# A nanobody against a putative bacterial acetyltransferase

The target is a putative acetyltransferase from bacteria; the sequence shown may be one domain of it.

Target sequence: METEVFERYIDLKKPFVATDGERILGYSDLQPDGLIDHFYCHHQFQGQGVGRALMNVIHEKAIEMSLPKLYSYVSITAKPFYHHFGFNIVRENEANVRGVGLKNFLMEKEIG

Starting nanobody: QVQLQESGGGLVQAGGSLRLSCAASGRTSDIDIVGWFRKAPGKEREFVAAIILIGDSTYYADSVKGRFAFSRDNAKNTVYLQMNSLKPEDTAVYYCVALTFEALGTSLGDGYDYWGQGTQVTVSS

Folding the sequences together gives this model.
């Protein structure tokens, strides 16, 4: 499967979109301060390289922007994914999602 | 749950214009992305365009850049695809898709897509 990621300049907070040409497989972003605010993969395409493709583009942009680190508020089910890419847990956090408190984790990765 | 209704297709001469509509109902506040794909006889379905509703970022396939443009009416939960300078190779059934994601936290979730039934666009030479 060839995954397309639509790169944009970071200065407009434009997200990265992944597609195989037949459906939208995921999207993510990178904020100027190093926050990954959105990271989503289609539920039927987990583990097929979509997340890797998006994370690779994020890392390339982080280097272009000379960011010292990346960070994200990561769900419990997404922790192994972020660990795989070198992020570490800094602390637990609680988010309000549609009126429900959900535990997530602040995870960070130092950039070279 | 999200339901989509496309409209605005039809027959048009090469060089002409059409505006497709994608009206959403159901849990429309959960929609993050609206996209358009098209399927022509004998070809695979292909990406045409997408809009990410937070921030209104738009994405277009190379074959339609400069000719197609999104707009939307949030009061009607409707996105539009303005299609200008149409070519015979744009002939296809156009499908609207809406993507939602389940946020188990703030920055990551599983995505689910919901598809319309399609609207035929025919461009005669």
């Amino acid at each position: 499967m060839e995954t397309e990621v639509f790169e944009r300049y970071i200065d407009l907070k434009k997200p990265f979109v992944a597609t195989d040409g037949e459906r939208i497989l995921g999207y993510s972003d990178l904020q100027p301060d190093g926050l990954i605010d959105h990271f989503y993969c289609h539920h039927q395409f987990q583990g097929q390289g979509v997340g890797r493709a998006l994370m690779n583009v994020i890392h390339e942009k982080a280097i272009e922007m000379s960011l010292p680190k990346l960070y994200s508020y990561v769900s419990i089910t997404a922790k192994p994914f972020y660990h795989h890419f070198g992020f570490n847990i800094v602390r637990e956090n609680e988010a309000n999602v549609r009126g429900v408190g959900l535990k997530n984790f602040l995870m960070e990765k130092e950039i070279g | 749950q999200v339901q989509l209704q496309e409209s605005g297709g039809g027959l048009v001469q090469a060089g002409g214009s059409l505006r497709l509509s994608c009206a959403a109902s159901g849990r429309t506040s959960d929609i993050d992305i609206v996209g358009w794909f098209r399927k022509a006889p004998g070809k695979e379905r292909e990406f045409v365009a997408a809009i990410i509703l937070i921030g209104d970022s738009t994405y277009y396939a190379d074959s339609v850049k400069g000719r197609f443009a999104f707009s939307r009416d949030n009061a009607k939960n409707t996105v539009y695809l303005q299609m200008n300078s149409l070519k015979p190779e744009d002939t296809a059934v156009y499908y609207c898709v809406a993507l939602t994601f389940e946020a188990l936290g703030t920055s990551l979730g599983d995505g689910y897509d919901y598809w319309g039934q399609g609207t035929q666009v025919t461009v005669s030479s």

Structures and binding outcomes alike are computed here, not measured, so every verdict below is a prediction read from a modelled interface.

## The CDR3 loop and the edge of CDR2

The first candidate carries a single replacement in CDR3, D110S. Here D110S is predicted to keep binding about steady, and the template stays as it was. The starting nanobody has no pose reliable enough to say what D110 does. In the candidate, S110 packs against target H43 and hydrogen-bonds to target Q46. The swap removes a negative charge and shortens the side chain, but without a trustworthy "before" the contacts cannot explain the result.

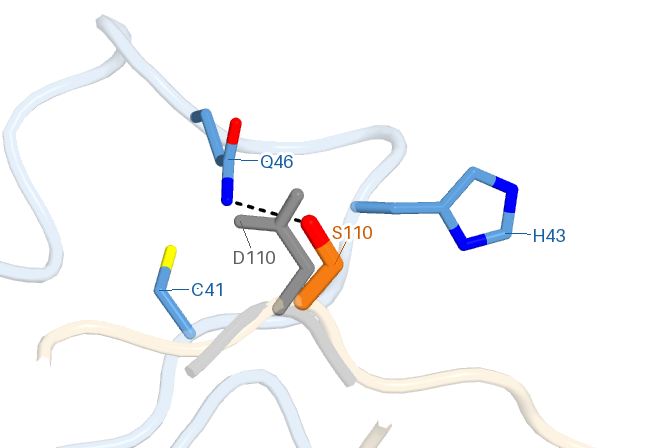
Close-up of D110S, with the old side chain in gray, the new one in orange and target residues C41, H43 and Q46 in blue. The close-ups each come from a single predicted structure, whose polar contacts are dashed; some don't hold up in repeat predictions, and the text doesn't count them.

The next candidate combines Y59A in CDR2 with L104I in CDR3. The model suggests that the pair leaves affinity for the target lower than before, so neither replacement is kept. No dependable pose exists on either side of the change. Y59A strips away a large aromatic ring while L104I only reshapes a greasy side chain, so the loss of the ring is the likelier cause, though the two are not separated.

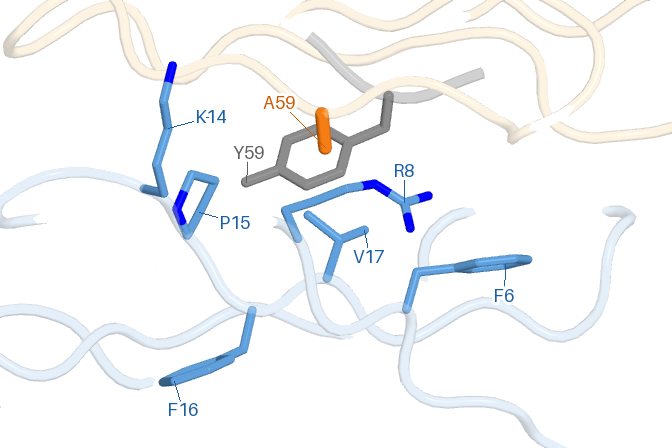
Close-up of Y59A, with target residues F6, R8, K14, P15, F16 and V17.

Two CDR3 positions change in the following candidate, S107R and D113T. If both are engineered into this binder, the target is predicted to find it a looser partner, and the template is unchanged. Again there are no reliable contacts to compare. The pair puts a long, positively charged side chain at 107 and removes a negative charge at 113; either could matter, and the model does not say which.

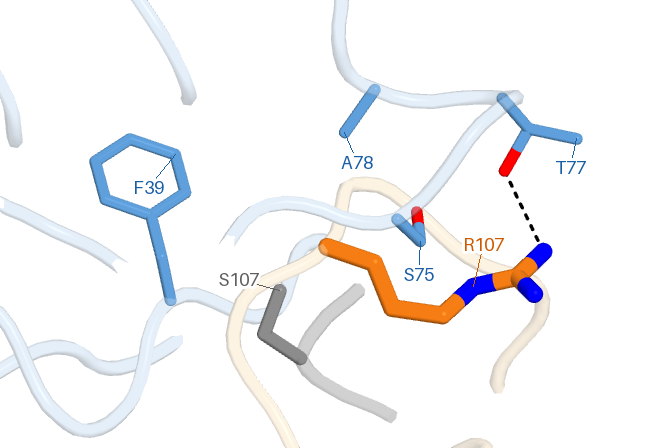
Close-up of S107R, with the old binder laid onto the new pose and target residues F39, S75, T77 and A78.

L104V then tests position 104 in CDR3 alone. When it is introduced into the template, predicted binding to the target is left essentially unchanged, and L104 stays. Leucine and valine are both hydrophobic and differ modestly in size, which fits a neutral result, but with no settled pose their contacts remain unknown.

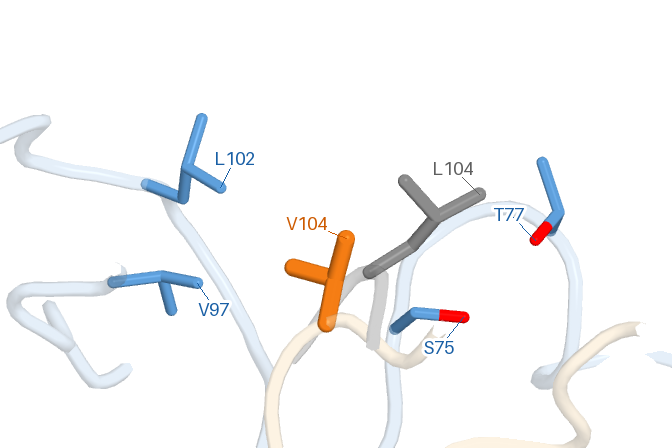
Close-up of L104V, with target residues S75, T77, V97 and L102.

## Both ends of CDR3, and CDR1

The next candidate pairs two CDR3 replacements, L99V and G111L. Here they are predicted to raise binding by a large margin, and both are carried forward into the template. A confident set of contacts now appears. V99 packs on target I24. L111 lies against target I24, L25, G26, Y40, C41 and H42, while its backbone pairs with those of C41 and H43. The glycine had no side chain to offer; leucine brings a hydrophobic one to a largely nonpolar surface, which probably helps. The two replacements arrive together, however, so the gain belongs to the pair.

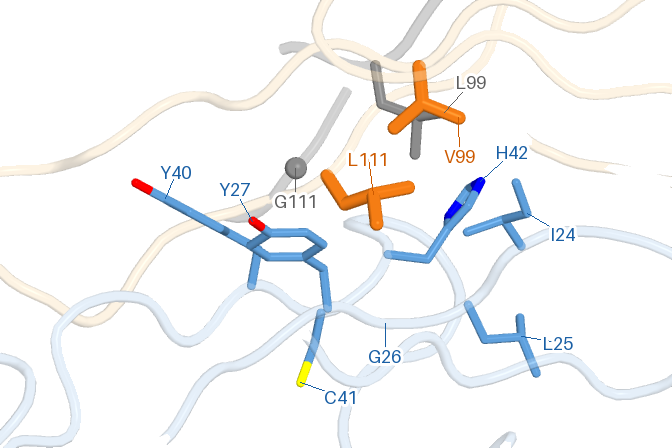
Close-up of G111L and L99V, with target residues I24, L25, G26, Y27, Y40, C41 and H42.

E102Q, also in CDR3, follows. The model suggests that it leaves affinity for the target about where it was, and E102 is retained. The glutamate only grazes target Y40, and the glutamine does the same. Glutamine keeps nearly the same size while dropping the charge, and a side chain with so little contact plausibly has little to lose. A backbone hydrogen bond between framework residue E46 and target G21 disappears, without a clear effect on the prediction.

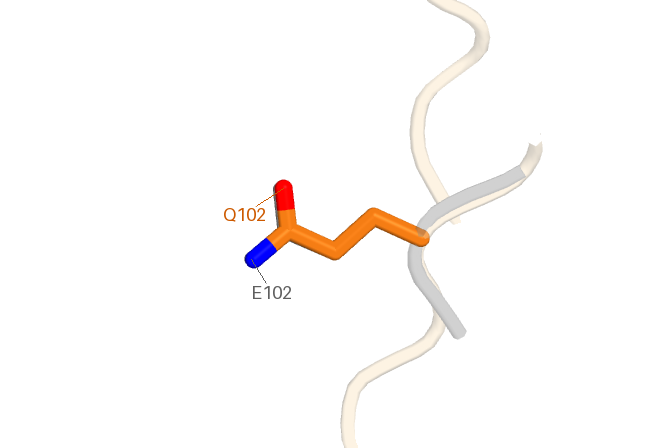
Close-up of E102Q, where no target residue is close enough to be drawn.

Another CDR3 pair comes next, G109E with Y112F. If both are engineered into this binder, the target is predicted to find it a much looser partner, and neither is adopted. Yet the direct contacts look well preserved. E109 keeps the glycine's backbone pairing with target F39 and C41 and adds packing on Y40, and F112 still packs on H43, as Y112 did. Nearby, T106 no longer packs on target N104, and S107 loses its backbone pairing with F39. Those losses seem modest beside so large a predicted drop, so the contacts do not fully explain it.

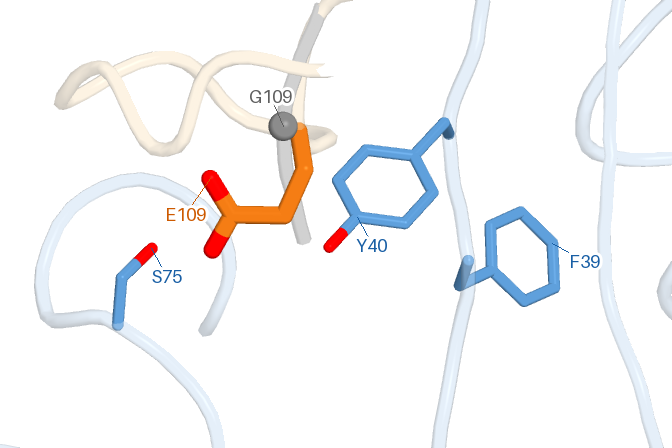
Close-up of G109E, with target residues F39, Y40 and S75.

In CDR1, the replacement is I33L. When it is introduced into the template, predicted binding to the target is left essentially unchanged, so I33 remains. The isoleucine packs on target Y27, whereas the leucine makes only slight contact with I24. E46 also loses its backbone bond to G21, and T106 its packing on N104. The two side chains are equally hydrophobic and similar in size, and this position may simply contribute little.

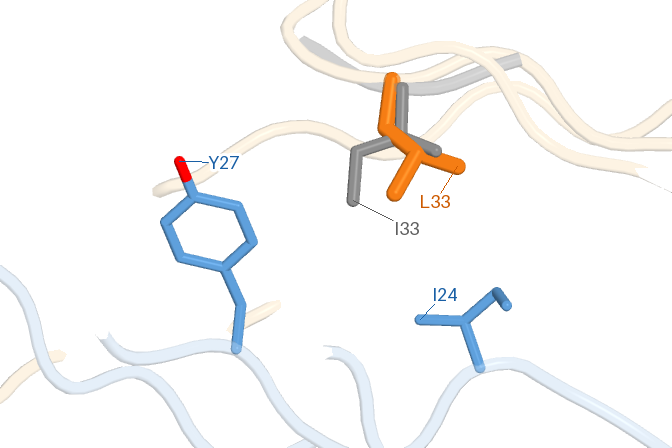
Close-up of I33L, with target residues I24 and Y27.

## The 106–107 stretch of CDR3, and CDR2

T106G removes a side chain in CDR3. Here it is predicted to raise binding, and the glycine joins the template alongside V99 and L111. This is instructive, because the threonine is not idle: its side chain hydrogen-bonds to the backbone of target Y73 and packs on Y73 and N104. The glycine keeps only light contact with Y73, S75 and N104. In exchange, neighboring S107 gains backbone pairing with Y73. Glycine's small size may let the loop settle closer to this strand, a trade worth more than the lost side-chain contacts.

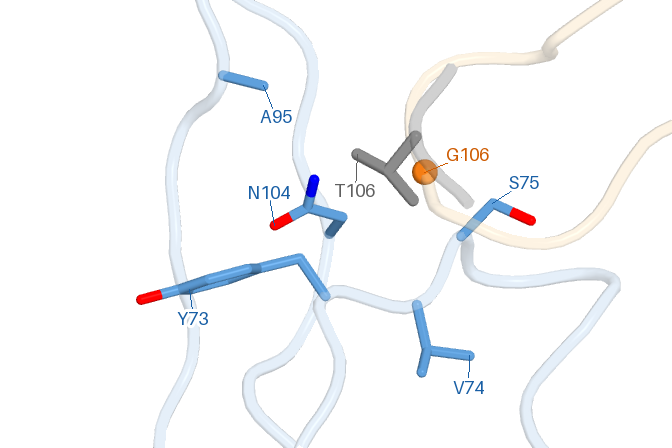
Close-up of T106G, with target residues Y73, V74, S75, A95 and N104.

Next, G55R in CDR2 is combined with S107R in CDR3. The model suggests that the pair leaves affinity for the target lower than before, and the template is kept. R55 is busy: it hydrogen-bonds to the backbone of target K13 and to Y27 and H38, packs on P15 and forms a salt bridge with D29. S107, however, gives up backbone pairing with F39 and Y73, as well as side-chain hydrogen bonds to S72, Y82 and the backbone of Y73. R107 holds no steady contact in their place. A bulky, charged side chain probably does not suit a spot where a small polar one fits, and the new contacts at 55 do not make up the difference.

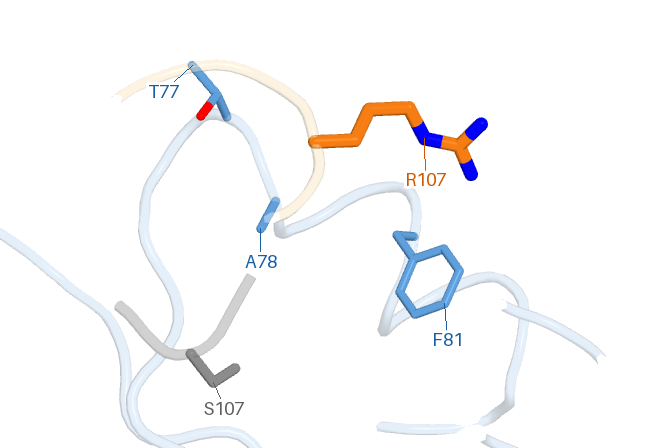
Close-up of S107R, with the old binder laid onto the new pose and target residues T77, A78 and F81.

The candidate after that joins S57W in CDR2 to D110S in CDR3. If both are engineered into this binder, the target is predicted to find it a tighter partner, and both enter the template. S57 scarcely reaches target P15; W57 packs across D11, K13, K14 and P15. At 110, the serine keeps the packing on H43 but loses the aspartate's hydrogen bond to Q46. S107 adds packing on D37, while L111 loses its packing on C41. The broad tryptophan ring, with far more surface to bury, is the likely source of the gain. D110S alone was roughly neutral, which agrees, although that was in the original background.

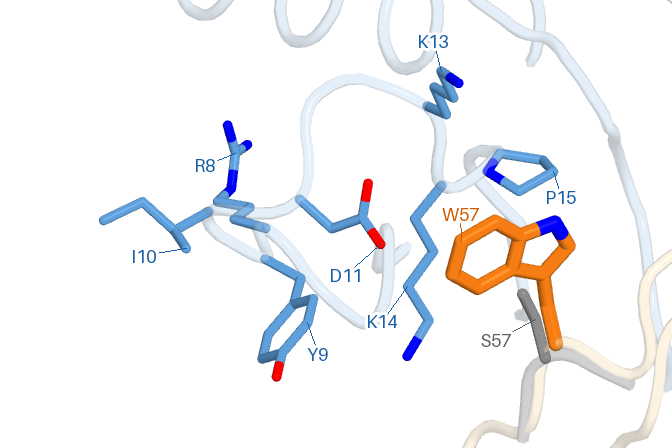
Close-up of S57W, with target residues R8, Y9, I10, D11, K13, K14 and P15.

## CDR3 from 105 to 113, and CDR1 again

L111A and D113Y now change together. When they are introduced into the template, predicted binding to the target is greatly weakened, and neither is kept. L111 packs on G26, Y40 and H42 and pairs through its backbone with C41 and H43; A111 retains only packing on H42. D113 forms a salt bridge with target R23 and both hydrogen-bonds to and packs on H42. Y113 instead packs on R23, I24 and H42 and hydrogen-bonds to the backbone of I24. The whole pose shifts, bringing I33 and I52 new packing while S107 loses several bonds. A smaller hydrophobic group at 111 and a lost negative charge beside R23 are both plausible causes.

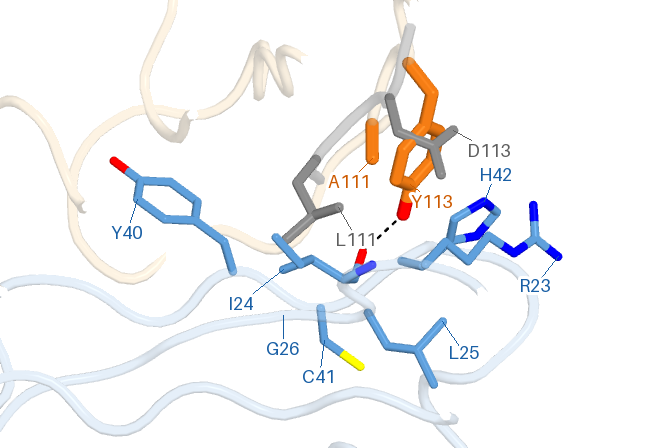
Close-up of L111A and D113Y, with target residues R23, I24, L25, G26, Y40, C41 and H42.

Position 113 changes again in the next candidate, D113G, this time with G105L. Here the pair is predicted to lower binding, and the template stands. The backbone of G105 hydrogen-bonds to target N104, and L105 has no steady contact at all. G113 likewise loses the salt bridge to R23 and every contact with H42. L111 gains packing on L25, but S107 loses several contacts. Removing the charge opposite R23 probably costs something, though G105L may share the blame.

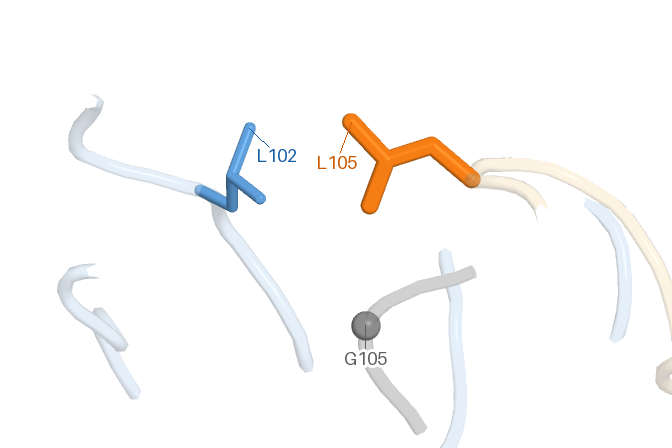
Close-up of G105L, with the old binder laid onto the new pose and target residue L102.

S107P and L111G follow as a pair. The model suggests that they leave affinity for the target far lower than before, and both are set aside. P107 exchanges the serine's network around F39, S72, Y73 and Y82 for packing on Q46 and backbone pairing with A78. G111 keeps its backbone pairing with C41 and H43 but has no side chain to pack on G26, Y40 or H42. Lost polar contacts at 107 and lost hydrophobic surface at 111 probably both count, in unknown shares.

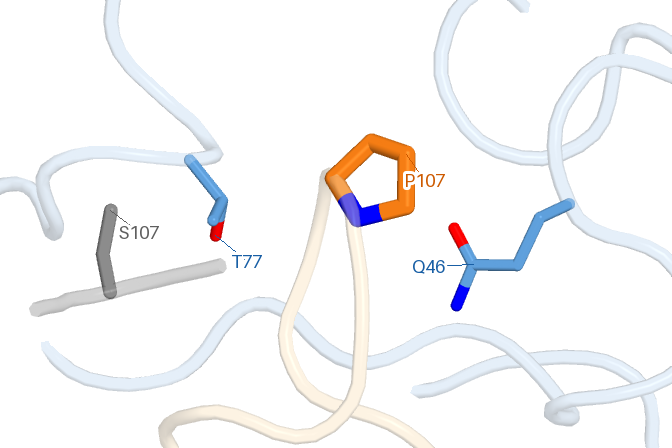
Close-up of S107P, with the old binder laid onto the new pose and target residues Q46 and T77.

L111G returns in another pairing, with Y112V. If both are engineered into this binder, the target is predicted to find it a much looser partner, so L111 and Y112 stay. G111 only grazes C41, H42 and H43, and its steady backbone pairing is gone. Y112 packs on H43, whereas V112 makes slight contact with H42. Both replacements shed side-chain bulk, which likely leaves this edge of the interface thinly covered.

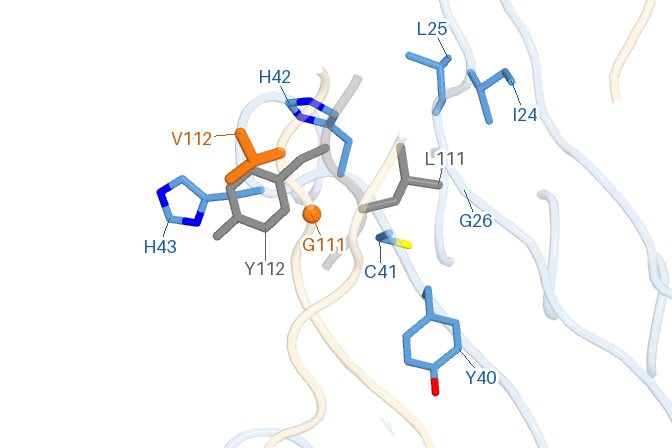
Close-up of L111G and Y112V, with target residues I24, L25, G26, Y40, C41, H42 and H43.

The next candidate joins I33V in CDR1 to S110K in CDR3. When both are introduced into the template, predicted binding to the target is left essentially unchanged, and neither is adopted. I33 touches I24 and Y27 only lightly, and V33 still grazes I24. K110 packs on H43 just as S110 does, so its added length and positive charge bring no new steady contact. S107 loses its packing on D37, without a clear penalty.

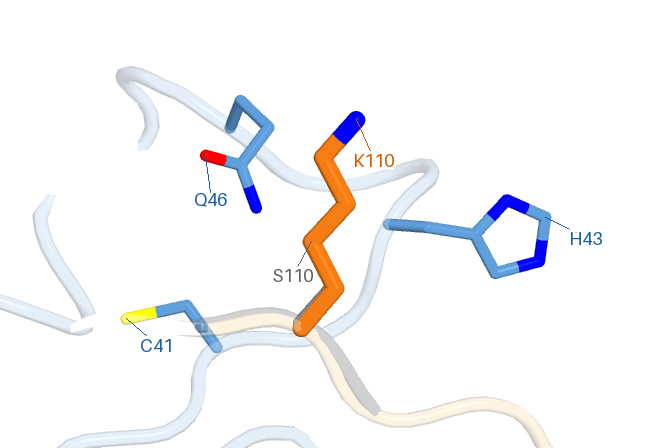
Close-up of S110K, with target residues C41, H43 and Q46.

The overall best is therefore the template carrying S57W, L99V, T106G, D110S and G111L, predicted to bind far better than the starting nanobody.

Final nanobody: QVQLQESGGGLVQAGGSLRLSCAASGRTSDIDIVGWFRKAPGKEREFVAAIILIGDWTYYADSVKGRFAFSRDNAKNTVYLQMNSLKPEDTAVYYCVAVTFEALGGSLGSLYDYWGQGTQVTVSS

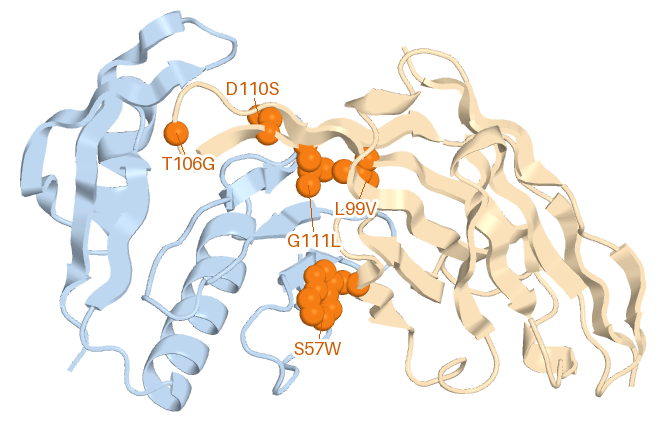
The whole final complex, with the target in pale blue, the binder in pale orange and the side chains that differ from the start as orange spheres.

## What this target wants from a binder

The predictions favor a CDR3 that lies along the target's strands. Position 111 wants a sizeable hydrophobic side chain against G26, Y40 and H42: leucine arrived with a large gain, and every candidate that cut it back to alanine or glycine fell far behind, though always with a second change. Position 107 wants a small polar residue; arginine and proline both accompanied losses. An acidic residue at 113 suits R23 and H42, and threonine, tyrosine and glycine there all came with weaker predictions, again never alone. At 106, glycine is favored over threonine, and that result stands on its own.

In CDR2, a broad aromatic at 57 appears to suit the D11 to P15 stretch, and the tyrosine at 59, which packs on F6, K14 and V17, looks worth keeping. Positions 33, 102 and 110 seem tolerant, so they offer little leverage.

What to avoid, on these predictions, is bulk or charge at 107, lost hydrophobic surface at 111, and a lost negative charge at 113. Changes at 105, 109 and 112 also call for caution, since each appeared only in weakened pairs. New contacts alone are no guarantee: R55 gained many, yet its candidate still fell behind.